# Editing a minibinder for a winged helix-turn-helix domain

The target is a winged helix-turn-helix domain-containing protein from Micrococcales, possibly just one domain of it.

Target sequence: MAEVQTNPVAWETLLDLAAFDGPRHVRLELAVRDAVATGRLPAGAALPPSRLLAASLGVSRWVVTEVYGRLAAEGILDARTGSGTRVAARVGVAAARPEPQPVAP

The starting design is a 68-residue minibinder: MSPEERRRRLDAIIEDAGDVLQTLADIEEYMKTHPPGSGPYERAERDLEKTIRDMKRVLRRLEELLAQ

Predicted starting complex, target first:
């Protein structure tokens, strides 16, 4: 519950850029993908506004804006005016949940 | 102005300069990962020009503070 709320200290812990190599935009992209894939950022989780995340991670706001846009175009994040940026709900539909129900896709 | 306030203003200017330098570095790295003339490259180029103007504003603030 608290982890879906924005928190500058928690963001540095959730998105460890030092775990990745390359330019900062690549590292941030990989860190967000990893957090989503491992469930540290579950479907529907809110991400902070770009200015706040940039300050929390020590990267430029420019990089955050670019990465948010790219991940939204790919369907990993969902950006809505007035609702901010969130992990896309479709991430957890079929692949993340075992389905006891028989059924065709 | 008190010495504390002067130090806070200087610190803020230095922090802004650092932010601008970080933005320049990030834009340069981004441009290296895209073909020259591509849409992402050209968008980043425009942002680079804006960021250079931001640096000029930071320097003007520093000059104004030091002139007191």
């Amino acid at each position: 519950m608290a982890e879906v709320q924005t928190n500058p200290v928690a963001w540095e812990t959730l998105l460890d850029l030092a775990a990745f190599d390359g330019p900062r935009h690549v590292r941030l992209e990989l860190a967000v993908r990893d957090a989503v894939a491992t469930g540290r950022l579950p479907a529907g989780a809110a991400l902070p506004p770009s200015r706040l995340l940039a300050a929390s991670l020590g990267v430029s706001r420019w990089v955050v804006t670019e990465v948010y846009g790219r991940l939204a175009a790919e369907g990993i994040l969902d950006a809505r005016t007035g609702s901010g940026t969130r992990v896309a709900a479709r991430v957890g539909v079929a692949a993340a949940r075992p389905e006891p129900q028989p059924v065709a896709p | 102005m008190s010495p504390e306030e002067r130090r806070r203003r200087l610190d803020a200017i230095i922090e802004d300069a650092g932010d601008v330098l970080q933005t320049l570095a990030d834009i340069e790295e981004y441009m290296k990962t895209h073909p020259p003339g591509s849409g992402p490259y050209e968008r980043a180029e425009r942002d680079l020009e804006k960021t250079i103007r931001d640096m000029k504003r930071v320097l003007r603030r520093l000059e104004e503070l030091l002139a007191q």

The site on the target includes the helical residues Arg24, His25, Trp62, Val63, Glu66 and Arg70, along with the loop residues Pro23, Gly58, Val59 and Ser60. All structures and binding effects here are computed, and none has been tested experimentally.

Each step edits the parent sequence, meaning the best binder so far, and is judged against it.

## Step 1: Ile27Tyr/Ala44Phe

Q: Ile27 on the binder's first helix and Ala44 on its second both touch target Trp62. What happens when both become aromatic?

A: The variant is predicted to bind far worse and is dropped. It has no reliable placement on the target, perhaps because the added rings crowd the space that the tryptophan occupies.

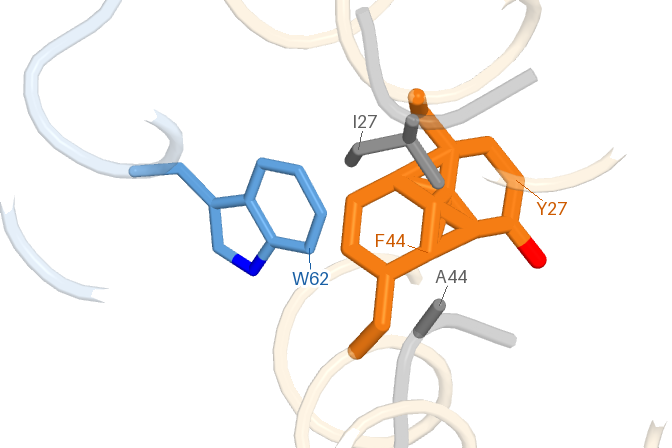
Ile27Tyr/Ala44Phe beside target Trp62, with old side chains in gray, new ones in orange and target residues in blue. Here and below, any dashes link polar atoms that lie close in one sampled model; some don't hold up in repeat predictions, and the text doesn't count them.

## Step 2: Tyr30Thr

Q: Binder Tyr30 lies against target His25, Trp62 and Glu66, hydrogen bonding to the last. What does a small threonine do here?

A: Predicted binding is about the same, so the parent sequence stays. Thr30 touches target Pro23 instead, and the binder sits differently. The new arrangement may compensate for the lost ring contacts.

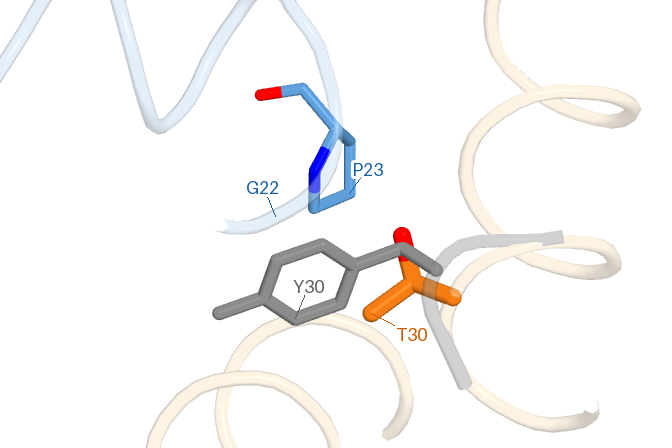
Tyr30Thr near target Gly22 and Pro23, with the old binder overlaid on the new pose.

## Step 3: Thr23Asn/Ile27Met

Q: Binder Thr23 and Ile27 both rest against target Trp62. How do an amide and a flexible methionine compare?

A: This pair is predicted to bind far worse and is discarded. Both new residues still reach the tryptophan, while binder Gln22 loses touch with target Val59. The helix may sit less snugly, though this step alone cannot say which edit is responsible.

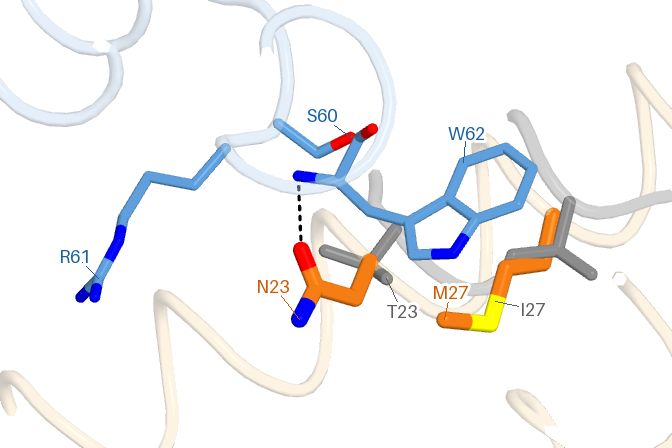
Thr23Asn/Ile27Met with target Ser60, Arg61 and Trp62.

## Step 4: Asp26Ala

Q: Binder Asp26 nestles among target Arg24, Ser60 and Val63, hydrogen bonding to the serine's side chain and backbone. What if it is trimmed to alanine?

A: The design is predicted to bind far worse, and Asp26 stays. No dependable bound arrangement emerges. A methyl group cannot accept hydrogen bonds, which suggests that the carboxylate helps anchor the binder.

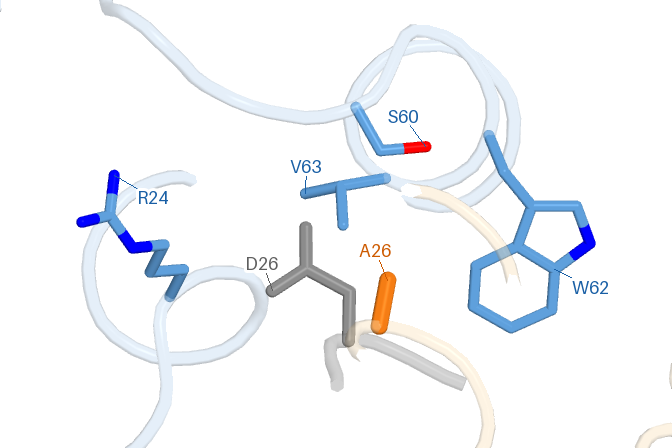
Asp26Ala with target Arg24, Ser60, Trp62 and Val63.

## Step 5: Asp26Asn/Tyr30Met

Q: Binder Asp26 hydrogen bonds to target Ser60, and binder Tyr30 to target Glu66. What follows from a neutral amide at 26 and methionine at 30?

A: Predicted binding is far worse, so neither edit is kept. The binder's position becomes uncertain. Since Tyr30 could be replaced in step 2, the lost charge at 26 is the likelier cause, but the edits are not separated.

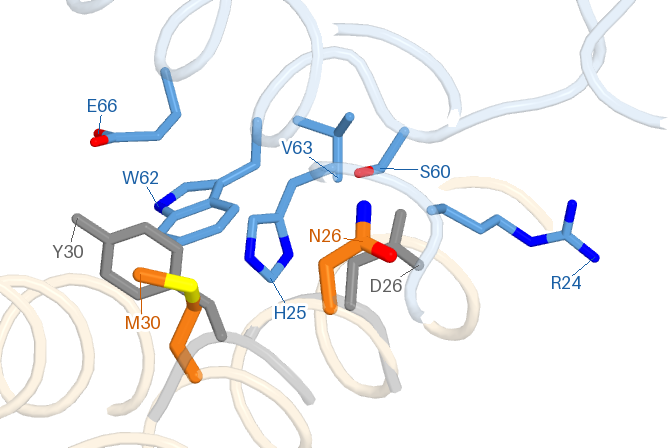
Asp26Asn/Tyr30Met overlaid on the earlier pose, near target Arg24, His25, Ser60, Trp62 and Glu66.

## Step 6: Thr33Pro

Q: Binder Thr33, late in the first helix, touches target Pro23 and His25. How does proline fare there?

A: It is predicted to bind worse and is set aside. Pro33 makes no lasting contact, binder Tyr30 loses its hydrogen bond to target Glu66, and binder Ala44 parts from target Trp62. Proline lacks a backbone NH and may distort the helix end, spreading the disturbance.

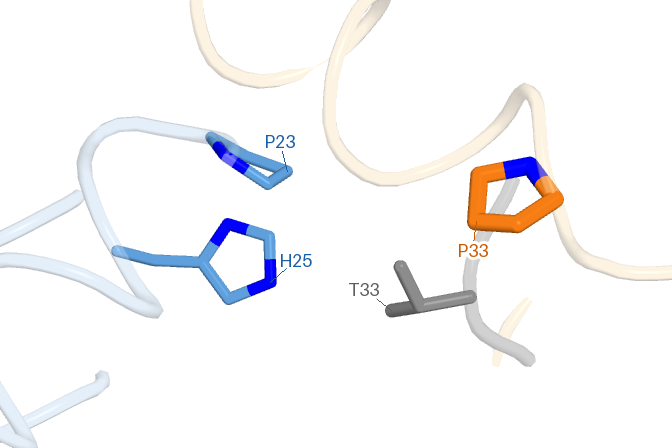
Thr33Pro beside target Pro23 and His25.

## Step 7: Ile27Met

Q: Binder Ile27 leans on target Trp62. What does methionine do on its own?

A: The variant is predicted to bind about as well, and Ile27 is retained. Met27 keeps the tryptophan contact, probably because it is similarly sized and hydrophobic. Elsewhere, binder His34 gains a hydrogen bond to target Arg70, binder Asp47 nears the like-charged target Glu66, and binder Gln22 leaves target Val59. The result points to Thr23Asn, alone or in combination, as the problem in step 3.

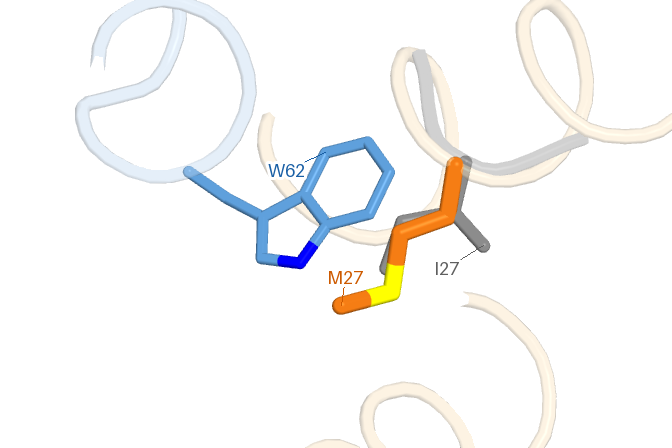
Ile27Met next to target Trp62.

## Step 8: Gln22Met

Q: Binder Gln22 lies along target Val59 and Ser60. What comes of a nonpolar side chain of similar length?

A: The design is predicted to bind better, and Gln22Met enters the parent sequence. Met22 touches the same loop residues. Its thioether plausibly suits the valine better, and costs less to remove from water than an amide does.

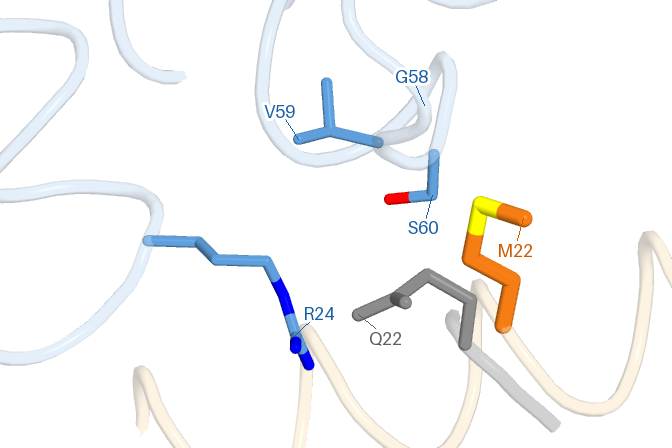
Gln22Met with target Arg24, Gly58, Val59 and Ser60.

## Step 9: Thr23Ile/Asp47Tyr

Q: Binder Thr23 and Asp47 both contact target Trp62, with Asp47 also hydrogen bonding to it. What if both become larger and more hydrophobic?

A: The result is predicted to bind far worse and is not kept. Both still touch the tryptophan, now joined by binder Asp26, and Ile23 also reaches target Ser60. The hydrogen bond from position 47 is gone, however. Extra packing may not repay that loss, though either edit could be responsible.

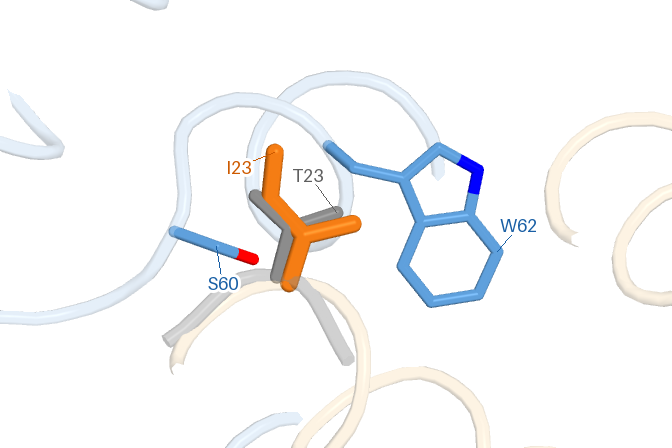
The Thr23Ile edit with target Ser60 and Trp62.

## Step 10: Ala44Asn/Asp47Glu

Q: Binder Ala44 and Asp47 meet target Trp62 from the second helix. How do slightly longer, polar replacements behave?

A: Together they are predicted to bind far worse, leaving the parent sequence unchanged. The model finds no convincing placement. Since the charge at 47 is preserved, added length at either position or new polarity at 44 may upset the fit around the ring.

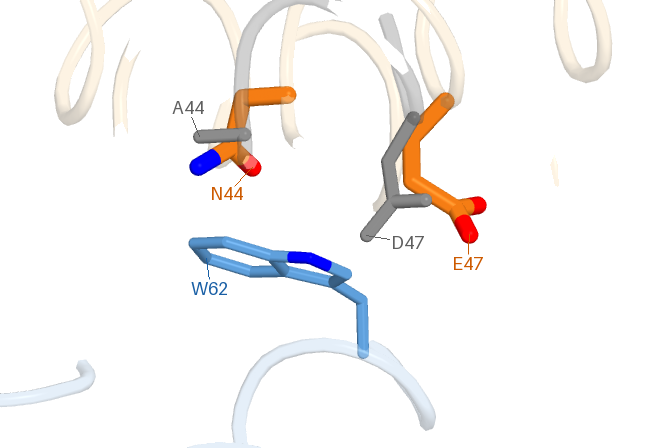
Ala44Asn/Asp47Glu around target Trp62.

## Step 11: Asp26Glu

Q: In the current parent sequence, Asp26 forms a salt bridge with target Arg24, hydrogen bonds to target Ser60 and touches target Val63. What does an extra methylene change?

A: Predicted binding is far worse, so aspartate remains. Glu26 keeps the serine hydrogen bonds and reaches target Val59, but touches the arginine without a salt bridge. Binder Glu29 also loses its hydrogen bond to that arginine's backbone. The site appears to need the charge at a precise distance from the helix.

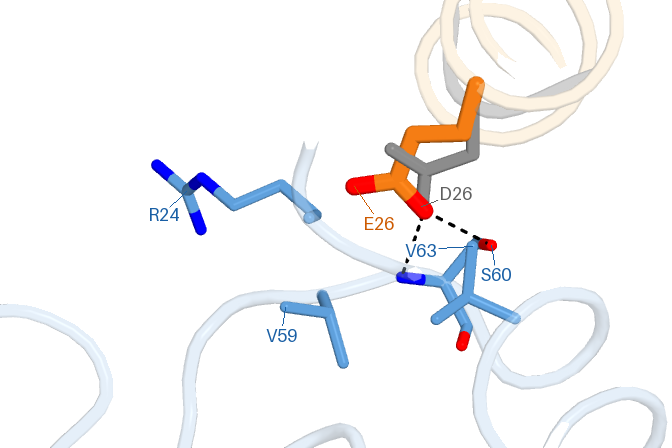
Asp26Glu among target Arg24, Val59, Ser60 and Val63.

## Step 12: Arg43Gln

Q: Arg43, on the binder's second helix, forms a salt bridge with target Glu66. What is the effect of neutral glutamine?

A: The variant is predicted to bind worse and is dropped. Gln43 has no stable contact with the target, probably because it lacks both the reach and the positive charge to engage the glutamate.

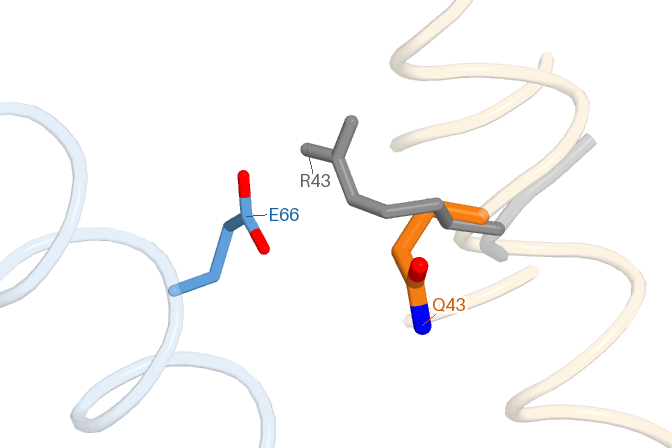
Arg43Gln near target Glu66.

## Step 13: Ile27Trp

Q: Binder Ile27 sits against target Trp62. How does a tryptophan of the binder's own compare?

A: It is predicted to bind far worse, and isoleucine stays. Trp27 still touches the same residue, so the contacts alone do not explain the drop. A large, rigid ring may fit poorly where isoleucine or methionine is accommodated.

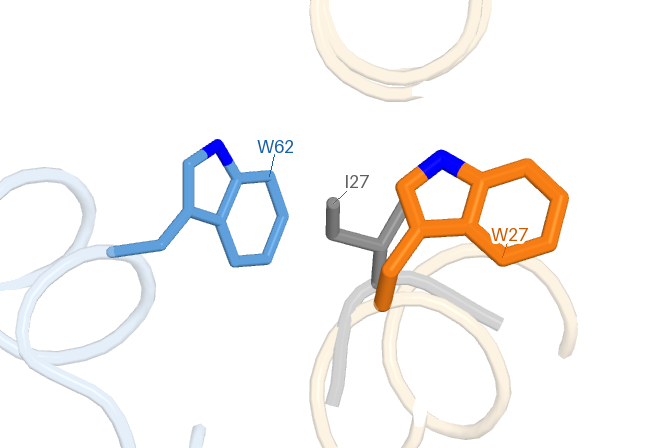
Ile27Trp beside target Trp62.

## Step 14: Ile27Thr

Q: What if binder Ile27, that same neighbor of target Trp62, becomes threonine, which is also branched but smaller and polar?

A: This design is also predicted to bind far worse and is discarded. The contact persists, so the difference may lie in its quality: threonine offers less nonpolar surface and brings a hydroxyl that is costly to bury.

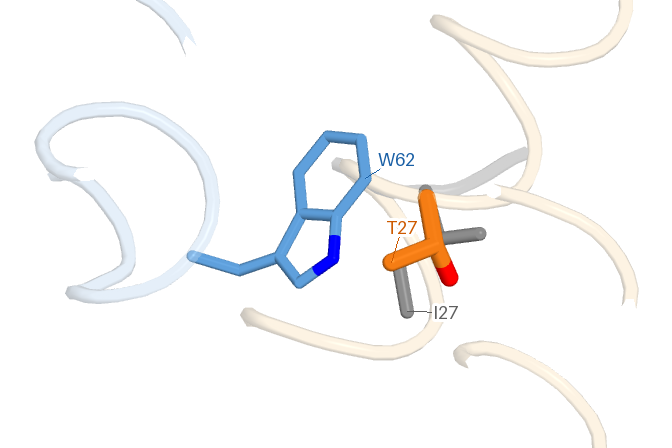
Ile27Thr with target Trp62.

## Step 15: Thr23Asp

Q: Binder Thr23 borders target Trp62. What does a negative charge do here?

A: Predicted binding is worse, and Thr23 is retained. Asp23 keeps the contact and even adds a hydrogen bond to the tryptophan's backbone. Stripping water from a carboxylate, close to binder Asp26, may cost more than that bond returns.

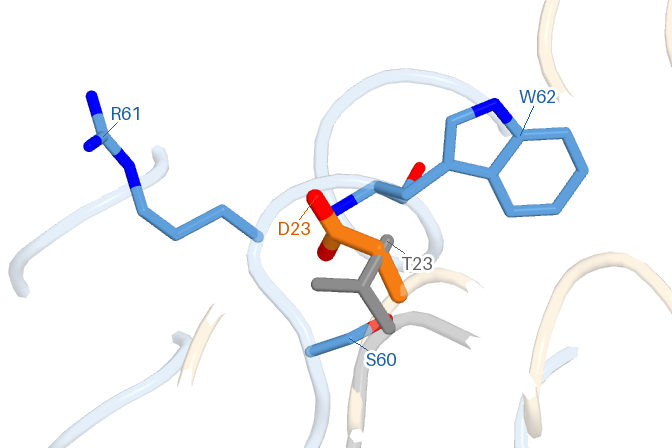
Thr23Asp with target Ser60, Arg61 and Trp62.

## Step 16: Asp11Glu/Glu29Asp

Q: Binder Asp11 has no regular contact with the target. Binder Glu29 touches target Pro23 and holds target Arg24 through a salt bridge and a hydrogen bond to its backbone. What happens when the acids trade places?

A: The design is predicted to bind better, and both edits join the parent sequence. Glu11 still has no lasting partner on the target, while Asp29 keeps only the proline contact. The contacts do not explain the gain. Glutamate at 11 might stabilize the helix, but neither edit can be credited alone.

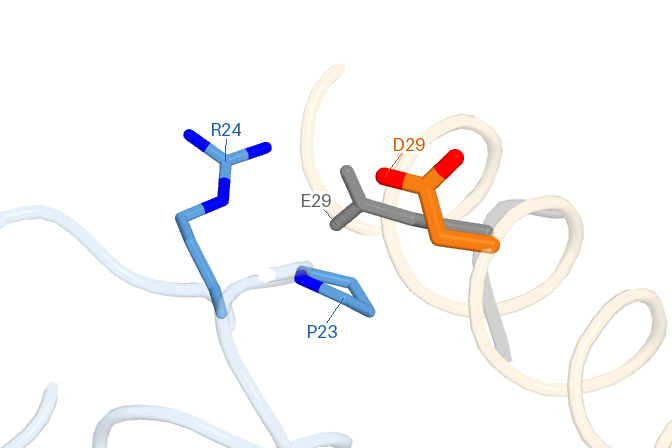
The Glu29Asp edit beside target Pro23 and Arg24.

## Step 17: Asp26Trp

Q: Binder Asp26 still engages target Arg24, Ser60 and Val63. How does a large aromatic residue fare in its place?

A: The variant is predicted to bind far worse and is rejected. It settles into no trustworthy position. Tryptophan removes the carboxylate and probably overfills the space, consistent with a need for a short acid.

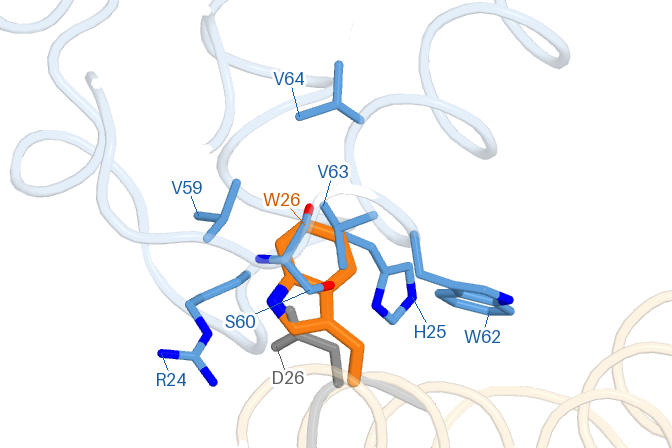
Asp26Trp overlaid on the earlier pose, near target residues including Arg24, Ser60, Trp62 and Val63.

## Step 18: Met22Gln/Asp29Glu

Q: Binder Met22 now spans target Gly58, Val59 and Ser60, and binder Asp29 touches target Pro23. What if both return to their starting identities?

A: The reversal is predicted to bind worse, so the parent sequence stands. Glu29 regains its bonds to target Arg24, while Gln22 misses target Gly58. Losing methionine is a plausible cause given step 8, although the share due to position 29 is unresolved.

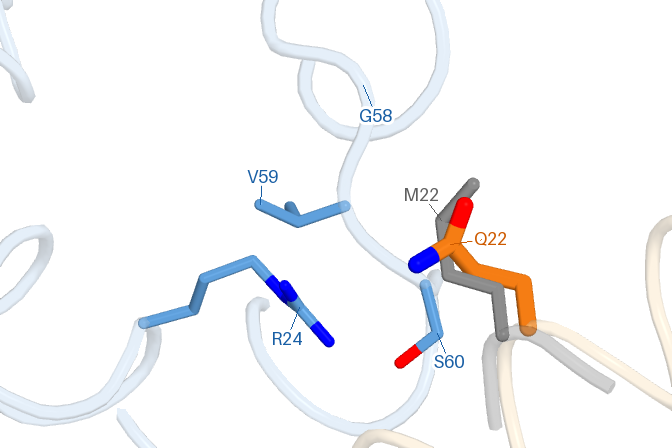
The Met22Gln edit with target Arg24, Gly58, Val59 and Ser60.

## The resulting design

The best design carries Asp11Glu/Gln22Met/Glu29Asp. It is predicted to bind far better than the start, and its interface is modeled with confidence.

Final sequence: MSPEERRRRLEAIIEDAGDVLMTLADIEDYMKTHPPGSGPYERAERDLEKTIRDMKRVLRRLEELLAQ

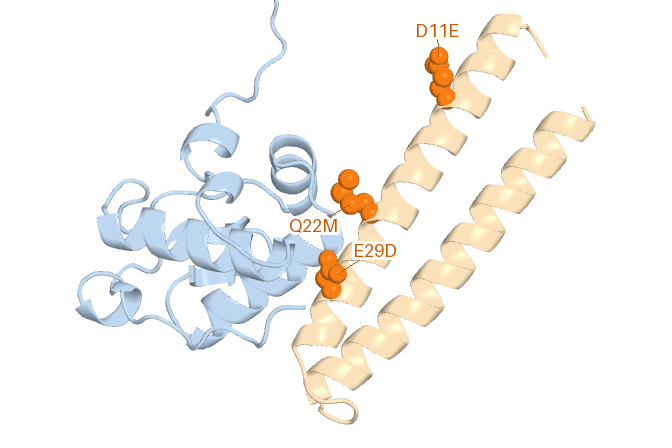
The final complex, with the target in pale blue, the binder in pale orange and the side chains that differ from the start as orange spheres.

## What this target wants from a binder

The predictions favor aspartate at binder position 26, where it pairs with target Arg24 and hydrogen bonds to target Ser60. Every design that replaces it, even with glutamate, is predicted to bind far worse. Nearby, methionine is favored over glutamine at binder position 22, against the target's Gly58 to Ser60 loop.

Around target Trp62, the predictions favor compact binder residues: Thr23, a medium-sized hydrophobic residue such as isoleucine or methionine at 27, Ala44 and a hydrogen-bonding Asp47. The evidence for 44 and 47 comes only from paired edits.

Elsewhere on the binder, arginine is preferred to glutamine at 43, although its salt bridge is not among the final modeled contacts. Position 30 accepts tyrosine or, in a different pose, threonine. Glu11 and Asp29 are supported as a pair.

The predictions argue against bulky rings or a small polar residue at 27, an acid and probably an amide at 23, and proline at 33. Side-chain size and chemical fit appear to be better guides here than simply adding contacts.